The surface in question, on a DUF1579 family protein from an unclassified Piscinibacter, is formed by loops and neighbouring strands. It mixes aromatic rings, prolines and glycines with polar and charged side chains. The binder is a helical minibinder of 88 residues.

Target sequence: MANASAPHPGPAHRRLDVFVGGWQMTGRQFETSFGPAAPVQARERYDWLPGGFFLVHRFDGKLGEQDMACIEVIGPDGAGGYFQHAFYNDGLAMHWRAQERDGRWTIEGDWPAQPQPVRVRCTVRFAAGNRSRHAVWERSSDGRDWQTFWDVTATRQDPRE

Starting binder: SIEDVIRDIEGFIRIVEALLRELKAGPRRKKNARHIKHLEDLLASLKALLEMAKKGKTEDYAGRVLYNRLRRMVISHVKANKKRHAAE

The two are predicted to dock like this:
């Protein structure tokens, strides 16, 4: 029995450390039914909730001239992946599922739309030294044909951010 | 009120239909094929939302979120269209 060491975060939690800190994001939305082409700008912060079991992500930015904001909680799902519960400034609550393999992250979920949800996925890759990351967001109505709707790069900010 | 919501959605539908007519009648119709398809998808979503509203199904939390999201999409496309004309 390992009761001499209280439960504490493990390797799956530590893999999220790559996100910790502040970031400045820039990039573009491409034209789809989600909206027209527009610039994306944002500031982000990832901080551990005390205890080290859950990572809290804050996103604050603009899509064109429209404000966009999100708070999200991330943690291991117990099955080798990660849950993400996101809450957006327009009232949407999303459940995203993420996986990590060899430093590459994939995130997926179903985005609400009519007459049926649209599938969404994101692929994230970190540059050497983990000073920047590139994220490509794609959508599909049929799971076969995928369209990019966001292509963004986040670069680490001053630690005081 | 539900009547105001229905009137707003009907207005959004007319706006998107006007954008579609403009693009389909213009000299760049073939180049704009994907843009036309995306607006047709948006139009279908607005029509589905209109049916929900007529049945009183847009007054809950999920209906309100969807309404606001589609409204912003319409506004964004209108702004993009105006910017395109101003650049020409």
């Amino acid at each position: 029995m390992a009761n001499a060491s209280a439960p504490h975060p493990g390797p799956a939690h530590r893999r999220l450390d790559v996100f910790v800190g502040g970031w400045q994001m820039t990039g573009r939305q491409f034209e789809t039914s989600f909206g027209p082409a527009a610039p994306v700008q944002a500031r982000e912060r990832y901080d551990w909730l005390p205890g080290g079991f859950f990572l809290v992500h804050r996103f604050d930015g603009k899509l064109g001239e429209q404000d966009m904001a999100c708070i999200e909680v991330i943690g291991p799902d117990g099955a080798g992946g990660y849950f993400q519960h996101a809450f957006y400034n327009d009232g949407l609550a999303m459940h995203w599922r993420a996986q990590e393999r060899d430093g590459r992250w994939t995130i997926e979920g179903d985005w609400p739309a009519q007459p049926q949800p649209v599938r969404v996925r994101c692929t994230v890759r970190f540059a050497a030294g983990n000073r920047s990351r590139h994220a490509v967001w794609e959508r599909s109505s049929d799971g076969r044909d995928w369209q990019t709707f966001w292509d963004v790069t986040a670069t680490r900010q001053d630690p005081r951010e | 009120s539900i009547e105001d919501v229905i009137r707003d959605i009907e207005g959004f539908i007319r706006i998107v239909e006007a954008l579609l007519r403009e693009l389909k009648a213009g000299p760049r119709r073939k180049k704009n094929a994907r843009h036309i398809k995306h607006l047709e998808d948006l139009l279908a979503s607005l029509k589905a939302l209109l049916e929900m509203a007529k049945k009183g199904k847009t007054e809950d939390y999920a209906g309100r979120v969807l309404y606001n999201r589609l409204r912003r999409m319409v506004i964004s496309h209108v702004k993009a269209n105006k910017k395109r004309h101003a650049a020409e």

All structures and binding outcomes here are predictions from modelling, not measurements. The starting binder has no reliable placement on the target, so its contacts are unknown. It serves as the best design so far until a mutant overtakes it.

What happens when the binder takes Ala48Thr in helix 2 and Val65Tyr in helix 3, enlarging two side chains with no known partners?

Prediction: Affinity is expected to decrease. The mutant has no dependable pose either, so contacts offer no explanation.

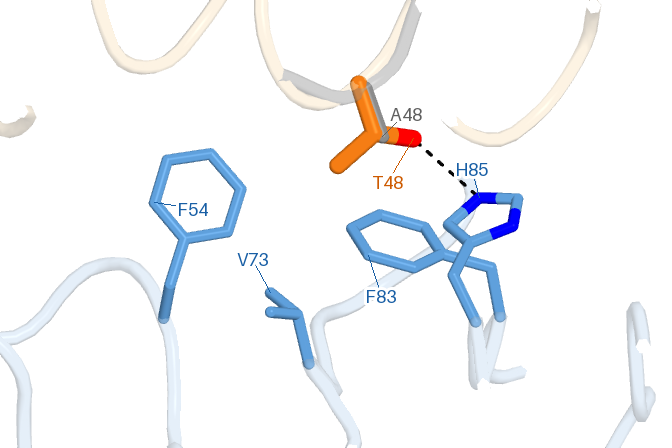
Ala48Thr near target Phe54, Val73, Phe83 and His85, with the old binder laid onto the new pose, the old side chain gray, the new one orange and target residues blue. Only one of the repeated predictions is pictured each time, with dashes for its possible hydrogen bonds; the discussion ignores those that don't recur across predictions.

What about Met52Gln in helix 2 with Arg69Ala and Arg72Leu in helix 3, which remove two positive charges?

Prediction: Computed affinity decreases. The binder's position remains uncertain, and no single mutation can be blamed.

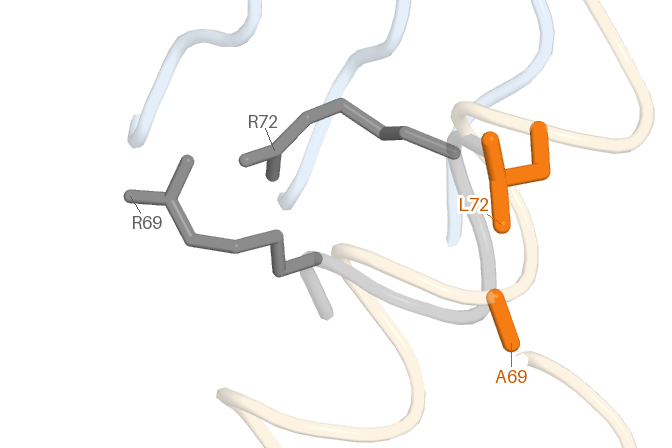
Arg69Ala and Arg72Leu, with the old binder laid onto the new pose and no target residue close enough to draw.

How does helix 3 respond to Tyr61Met and Val65Thr, giving up a ring and gaining a hydroxyl nearby?

Prediction: The result is a decrease in modelled affinity, with no trustworthy interface to interpret.

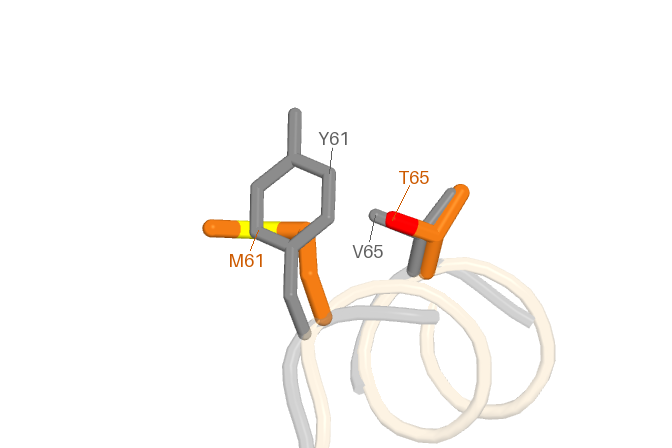
Tyr61Met and Val65Thr in an overlay of the old binder on the new pose, with no target residue in range.

Suppose helix 3 takes Arg69Glu, Met73Arg and His77Trp. What follows from reversing one charge, adding another and enlarging a ring?

Prediction: Predicted affinity decreases again. The complex is too uncertain to show why.

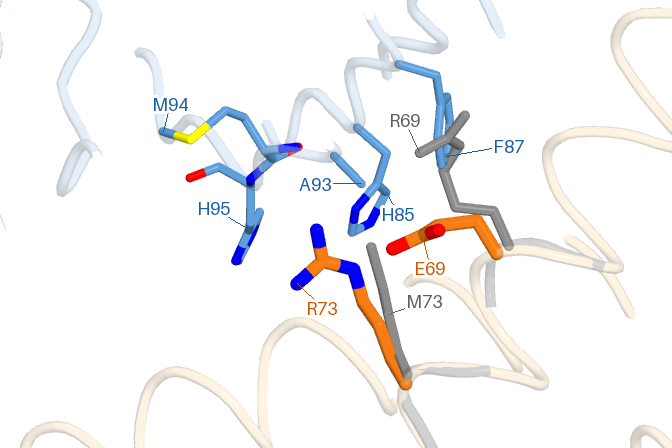
Arg69Glu and Met73Arg near target His85, Phe87, Ala93, Met94 and His95, with the old binder laid onto the new pose.

And if Arg72Gln and His77Gln put two neutral amides on helix 3?

Prediction: This pair decreases expected affinity and leaves the pose unsettled. The starting binder stays in place.

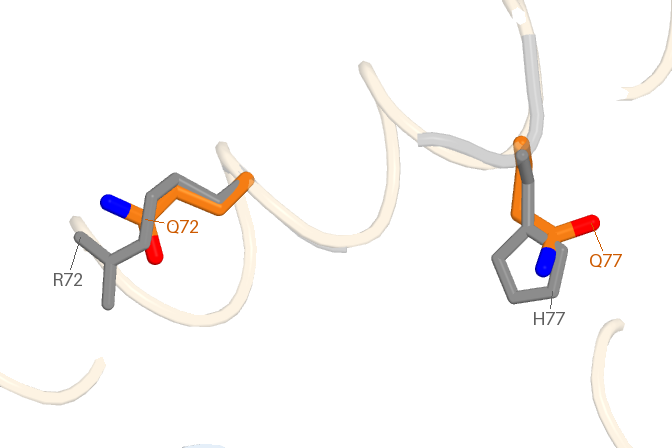
His77Gln and Arg72Gln, with the old binder laid onto the new pose and no target residue near enough to show.

What comes of Asp41Glu, lengthening an acid on helix 2, with Met73Gln, making a helix 3 side chain polar?

Prediction: Predicted affinity increases greatly, and a well-defined pose appears. Binder Glu41 just reaches target Ser33 and Arg139, while binder Gln73 rests against target Phe34. Extra reach and an amide suited to an exposed loop may both help, though their shares cannot be separated. This becomes the best design so far.

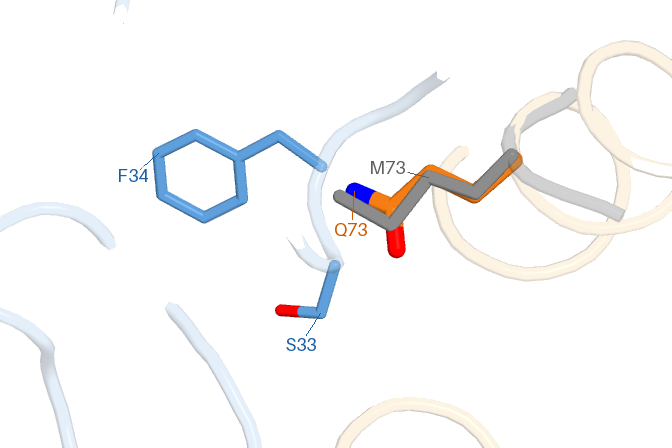
Met73Gln with target Ser33 and Phe34.

Binder Arg29 has no stable partner, and Ser45 hydrogen-bonds to the backbone of target Gln114. Binder His77 bonds to the backbone of target Thr32 and lies against Gly35 and Pro36. What do Arg29Lys, Ser45Asn and His77Phe do?

Prediction: Computed affinity is essentially unchanged. Binder Asn45 only grazes the target, and Phe77 gives up the hydrogen bond while touching target Glu31, Gly35 and Pro36. Binder Glu41 gains a bond to target Ser33, so gains and losses may cancel. The mutations are not kept.

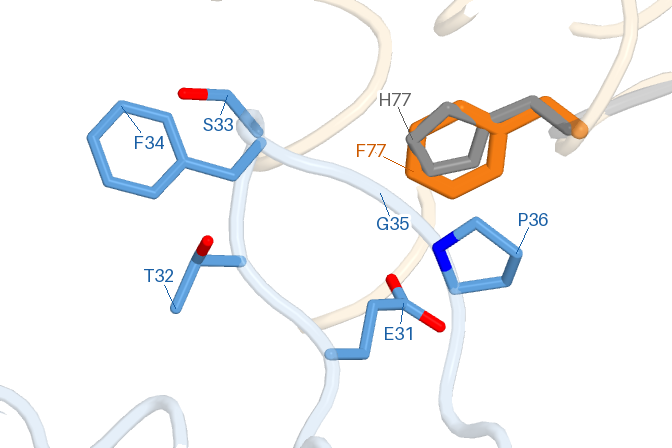
His77Phe beside the target loop from Glu31 to Pro36.

Binder Leu42, in helix 2, brushes target Ser33, and binder Ala80, in helix 3, sits against target Pro36. How do Leu42Ile and Ala80Val fare?

Prediction: Modelled affinity decreases. Val80 still meets the proline, but Ile42 loses its contact, and binder His35 and His38 lose hydrogen bonds to target Glu31. Both new side chains branch close to the backbone, which helices tolerate less well, and this may shift the fit.

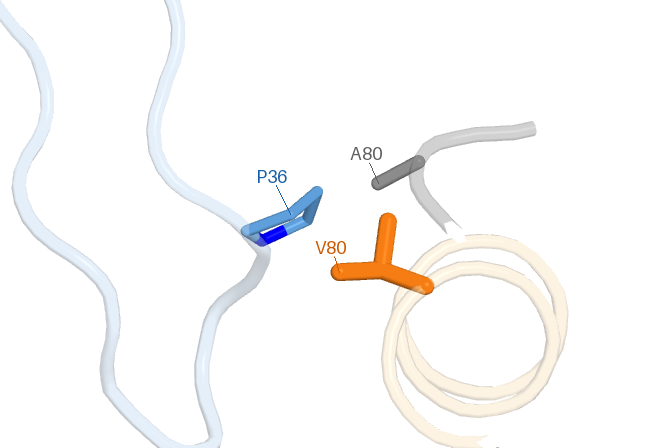
Ala80Val with target Pro36.

Binder Lys30 makes no lasting contact, while His77 still meets target Thr32, Gly35 and Pro36. What is the effect of Lys30Glu and His77Tyr?

Prediction: Expected affinity decreases. Binder Tyr77 keeps those contacts and adds hydrogen bonds to target Glu31 and the Gly35 backbone, while binder Glu30 touches nothing steadily. The contacts do not explain the decline, and a richer network need not rank higher.

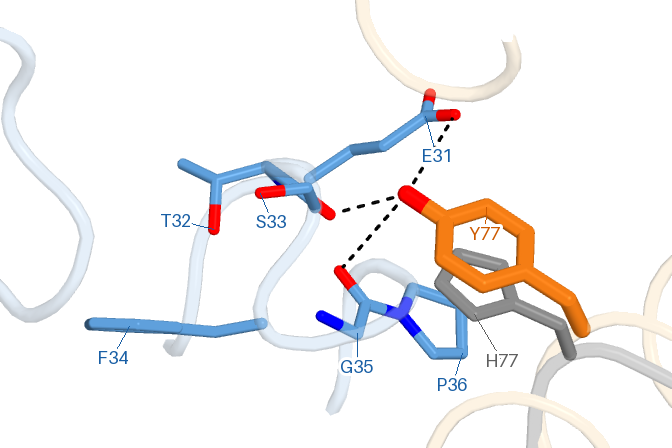
His77Tyr alongside target Glu31, Thr32, Ser33, Phe34, Gly35 and Pro36.

Binder His38 bonds to the backbone of target Glu31 and touches Thr32. Binder Met52 leans on target Gln114, and binder Tyr61 touches and bonds to target Gly91. Where do His38Met, Met52Glu and Tyr61Asn lead?

Prediction: There is a large decrease in predicted affinity, and the pose becomes unreliable. Altering three separate points of attachment at once may be too disruptive, but the main cause is unknown.

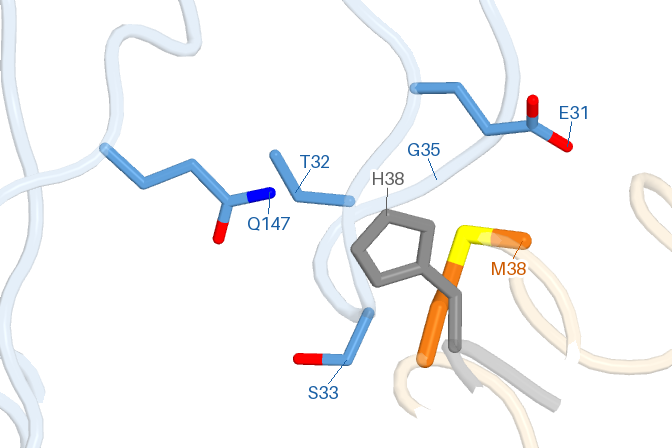
His38Met near target Glu31, Thr32, Ser33, Gly35 and Gln147.

With binder His38 still against target Glu31 and Thr32, and binder Ser76 against target Pro36, what do His38Asn and Ser76Ala bring?

Prediction: Computed affinity increases. Asn38 and Ala76 keep the same neighbours, though the backbone bond from position 38 goes. Binder His77 gains a bond to the backbone of target Ser33, and binder Lys79 forms a salt bridge with target Glu65. Alanine favors helices and suits a nonpolar proline ring, while the compact asparagine may let the loop settle closer. Both mutations are carried forward.

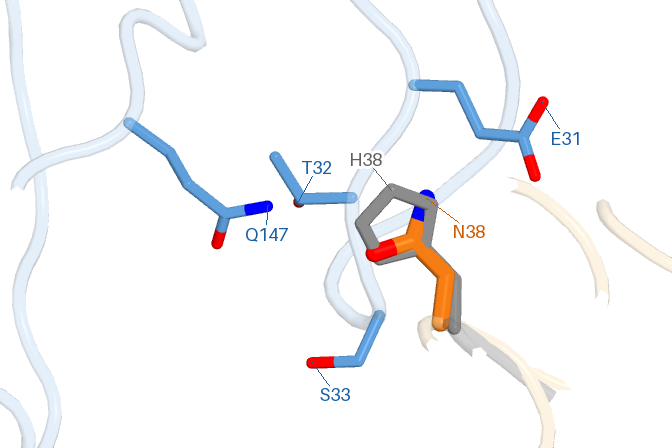
His38Asn with target Glu31, Thr32, Ser33 and Gln147.

Binder Glu41 now bonds to target Ser33 and pairs with Arg139. Binder Arg69 pairs with target Asp90 and lies along Leu92 and Trp111. What happens with Glu41Asp and Arg69Met?

Prediction: Modelled affinity decreases sharply, and the binder no longer has a dependable position. Aspartate may be too short for its partners, which would fit the uncertain pose of the starting binder. Methionine can cover nonpolar surface but cannot form a salt bridge. Either loss could be responsible.

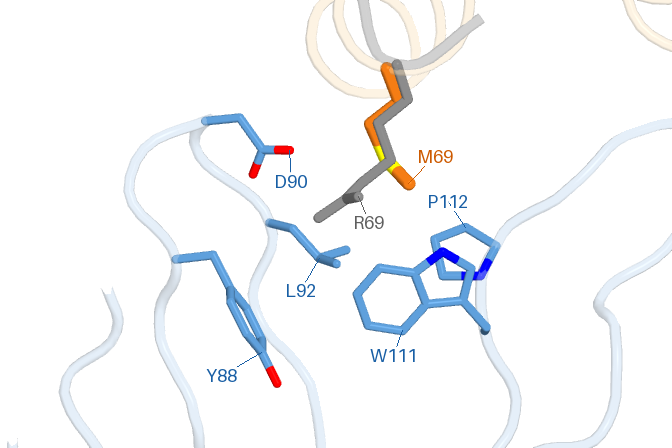
Arg69Met with target Tyr88, Asp90, Leu92, Trp111 and Pro112.

Neither binder Lys37, in helix 2, nor His85, in helix 3, touches the target consistently. What is expected of Lys37Ala and His85Glu?

Prediction: Predicted affinity increases, although neither new residue makes a stable contact. The interface does not account for this, and helix stability or the binder's lower positive charge may be involved. This mutant becomes the best design so far.

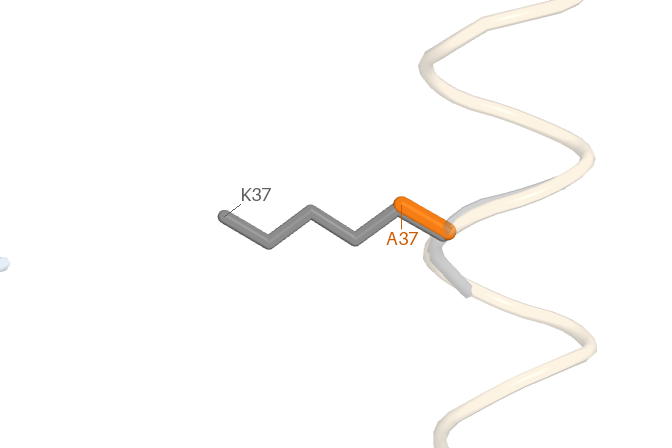
Lys37Ala, with no target residue close enough to draw.

On helix 2, binder His35 touches and bonds to target Glu31, and Ser45 bonds to the backbone of target Gln114. What results from His35Arg and Ser45Thr?

Prediction: Expected affinity decreases greatly. Binder Arg35 forms a salt bridge with target Glu31, and Thr45 keeps its hydrogen bond, but binder Asn38 loses its hold on Glu31, including a hydrogen bond present in the best design so far. The arginine may compete for that glutamate, or threonine's extra methyl may disturb the fit.

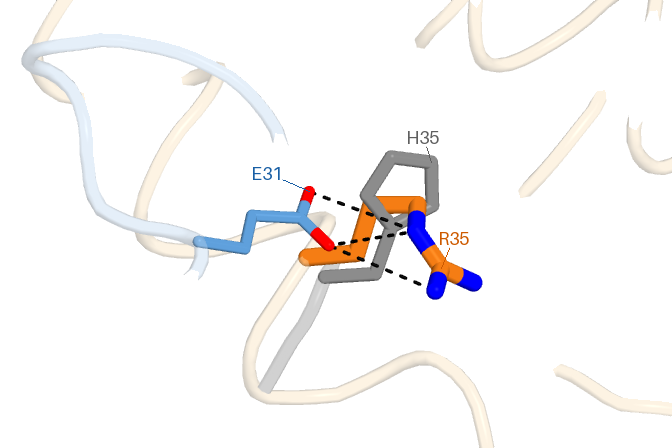
His35Arg with target Glu31.

Binder Asp4, in helix 1, and Gly63, in helix 3, have no regular partners, while His35 still bonds to target Glu31. How do Asp4Glu, His35Phe and Gly63Ala fare?

Prediction: An increase in computed affinity follows, yet none of the new side chains holds the target. Binder Arg34 now lies against target Glu31, and binder Asn38 shifts toward target Ser33, bonding to its backbone. Binder Met52 leaves target Gln114. Freeing Glu31 may help, as may the stronger helix preference of glutamate and alanine. All three mutations are kept.

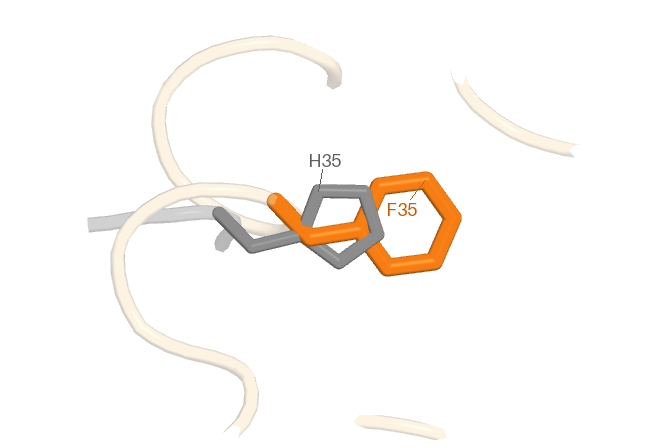
His35Phe, with the old binder laid onto the new pose and no target residue within drawing distance.

That mutant is the best overall, with a confidently modelled interface and predicted affinity far above the start. It carries Asp4Glu, His35Phe, Lys37Ala, His38Asn, Asp41Glu, Gly63Ala, Met73Gln, Ser76Ala and His85Glu.

Final binder: SIEEVIRDIEGFIRIVEALLRELKAGPRRKKNARFIANLEELLASLKALLEMAKKGKTEDYAARVLYNRLRRQVIAHVKANKKREAAE

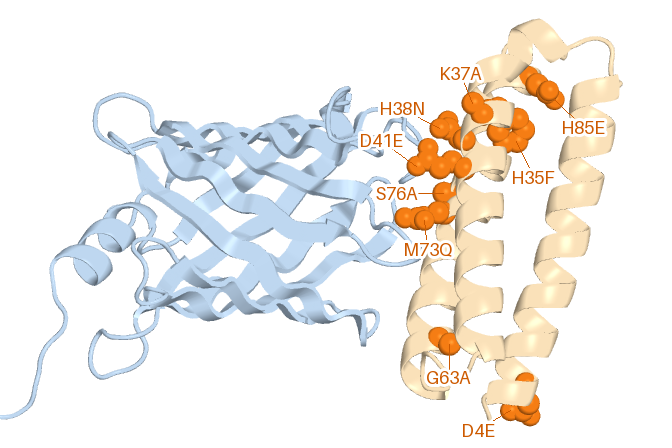
The final complex, with the target pale blue, the binder pale orange and side chains that differ from the start as orange spheres.

What, then, does this target want? The predictions favor two helices gripping its Glu31 to Pro36 loop, with charge pairs nearby. On binder helix 2, that means Arg34 and a compact polar Asn38 for target Glu31, and a long acid at 41 for target Ser33 and Arg139. Binder Leu42 adds contact with Ser33, while the small Ser45 and Ala48 meet the target's Gln114 and Pro115 loop.

On binder helix 3, the predictions favor arginines at 69 and 72 for target Asp90, with Arg69 also covering Leu92 and Trp111. Nonpolar binder Val65 and Leu66 sit against target Leu92 and Pro112, respectively. Binder Gln73 and His77 bond to the target loop's backbone, and alanines at 76 and 80 flank target Pro36.

Because mutations came in groups, the cautions are tentative. The predictions argue against shortening binder Glu41, removing the positive charge at 69, putting arginine at 35, or placing side chains that branch near the backbone at 42, 45 and 80. Larger rings at 77 bring no predicted gain, and extra contacts alone are a poor guide to the better design.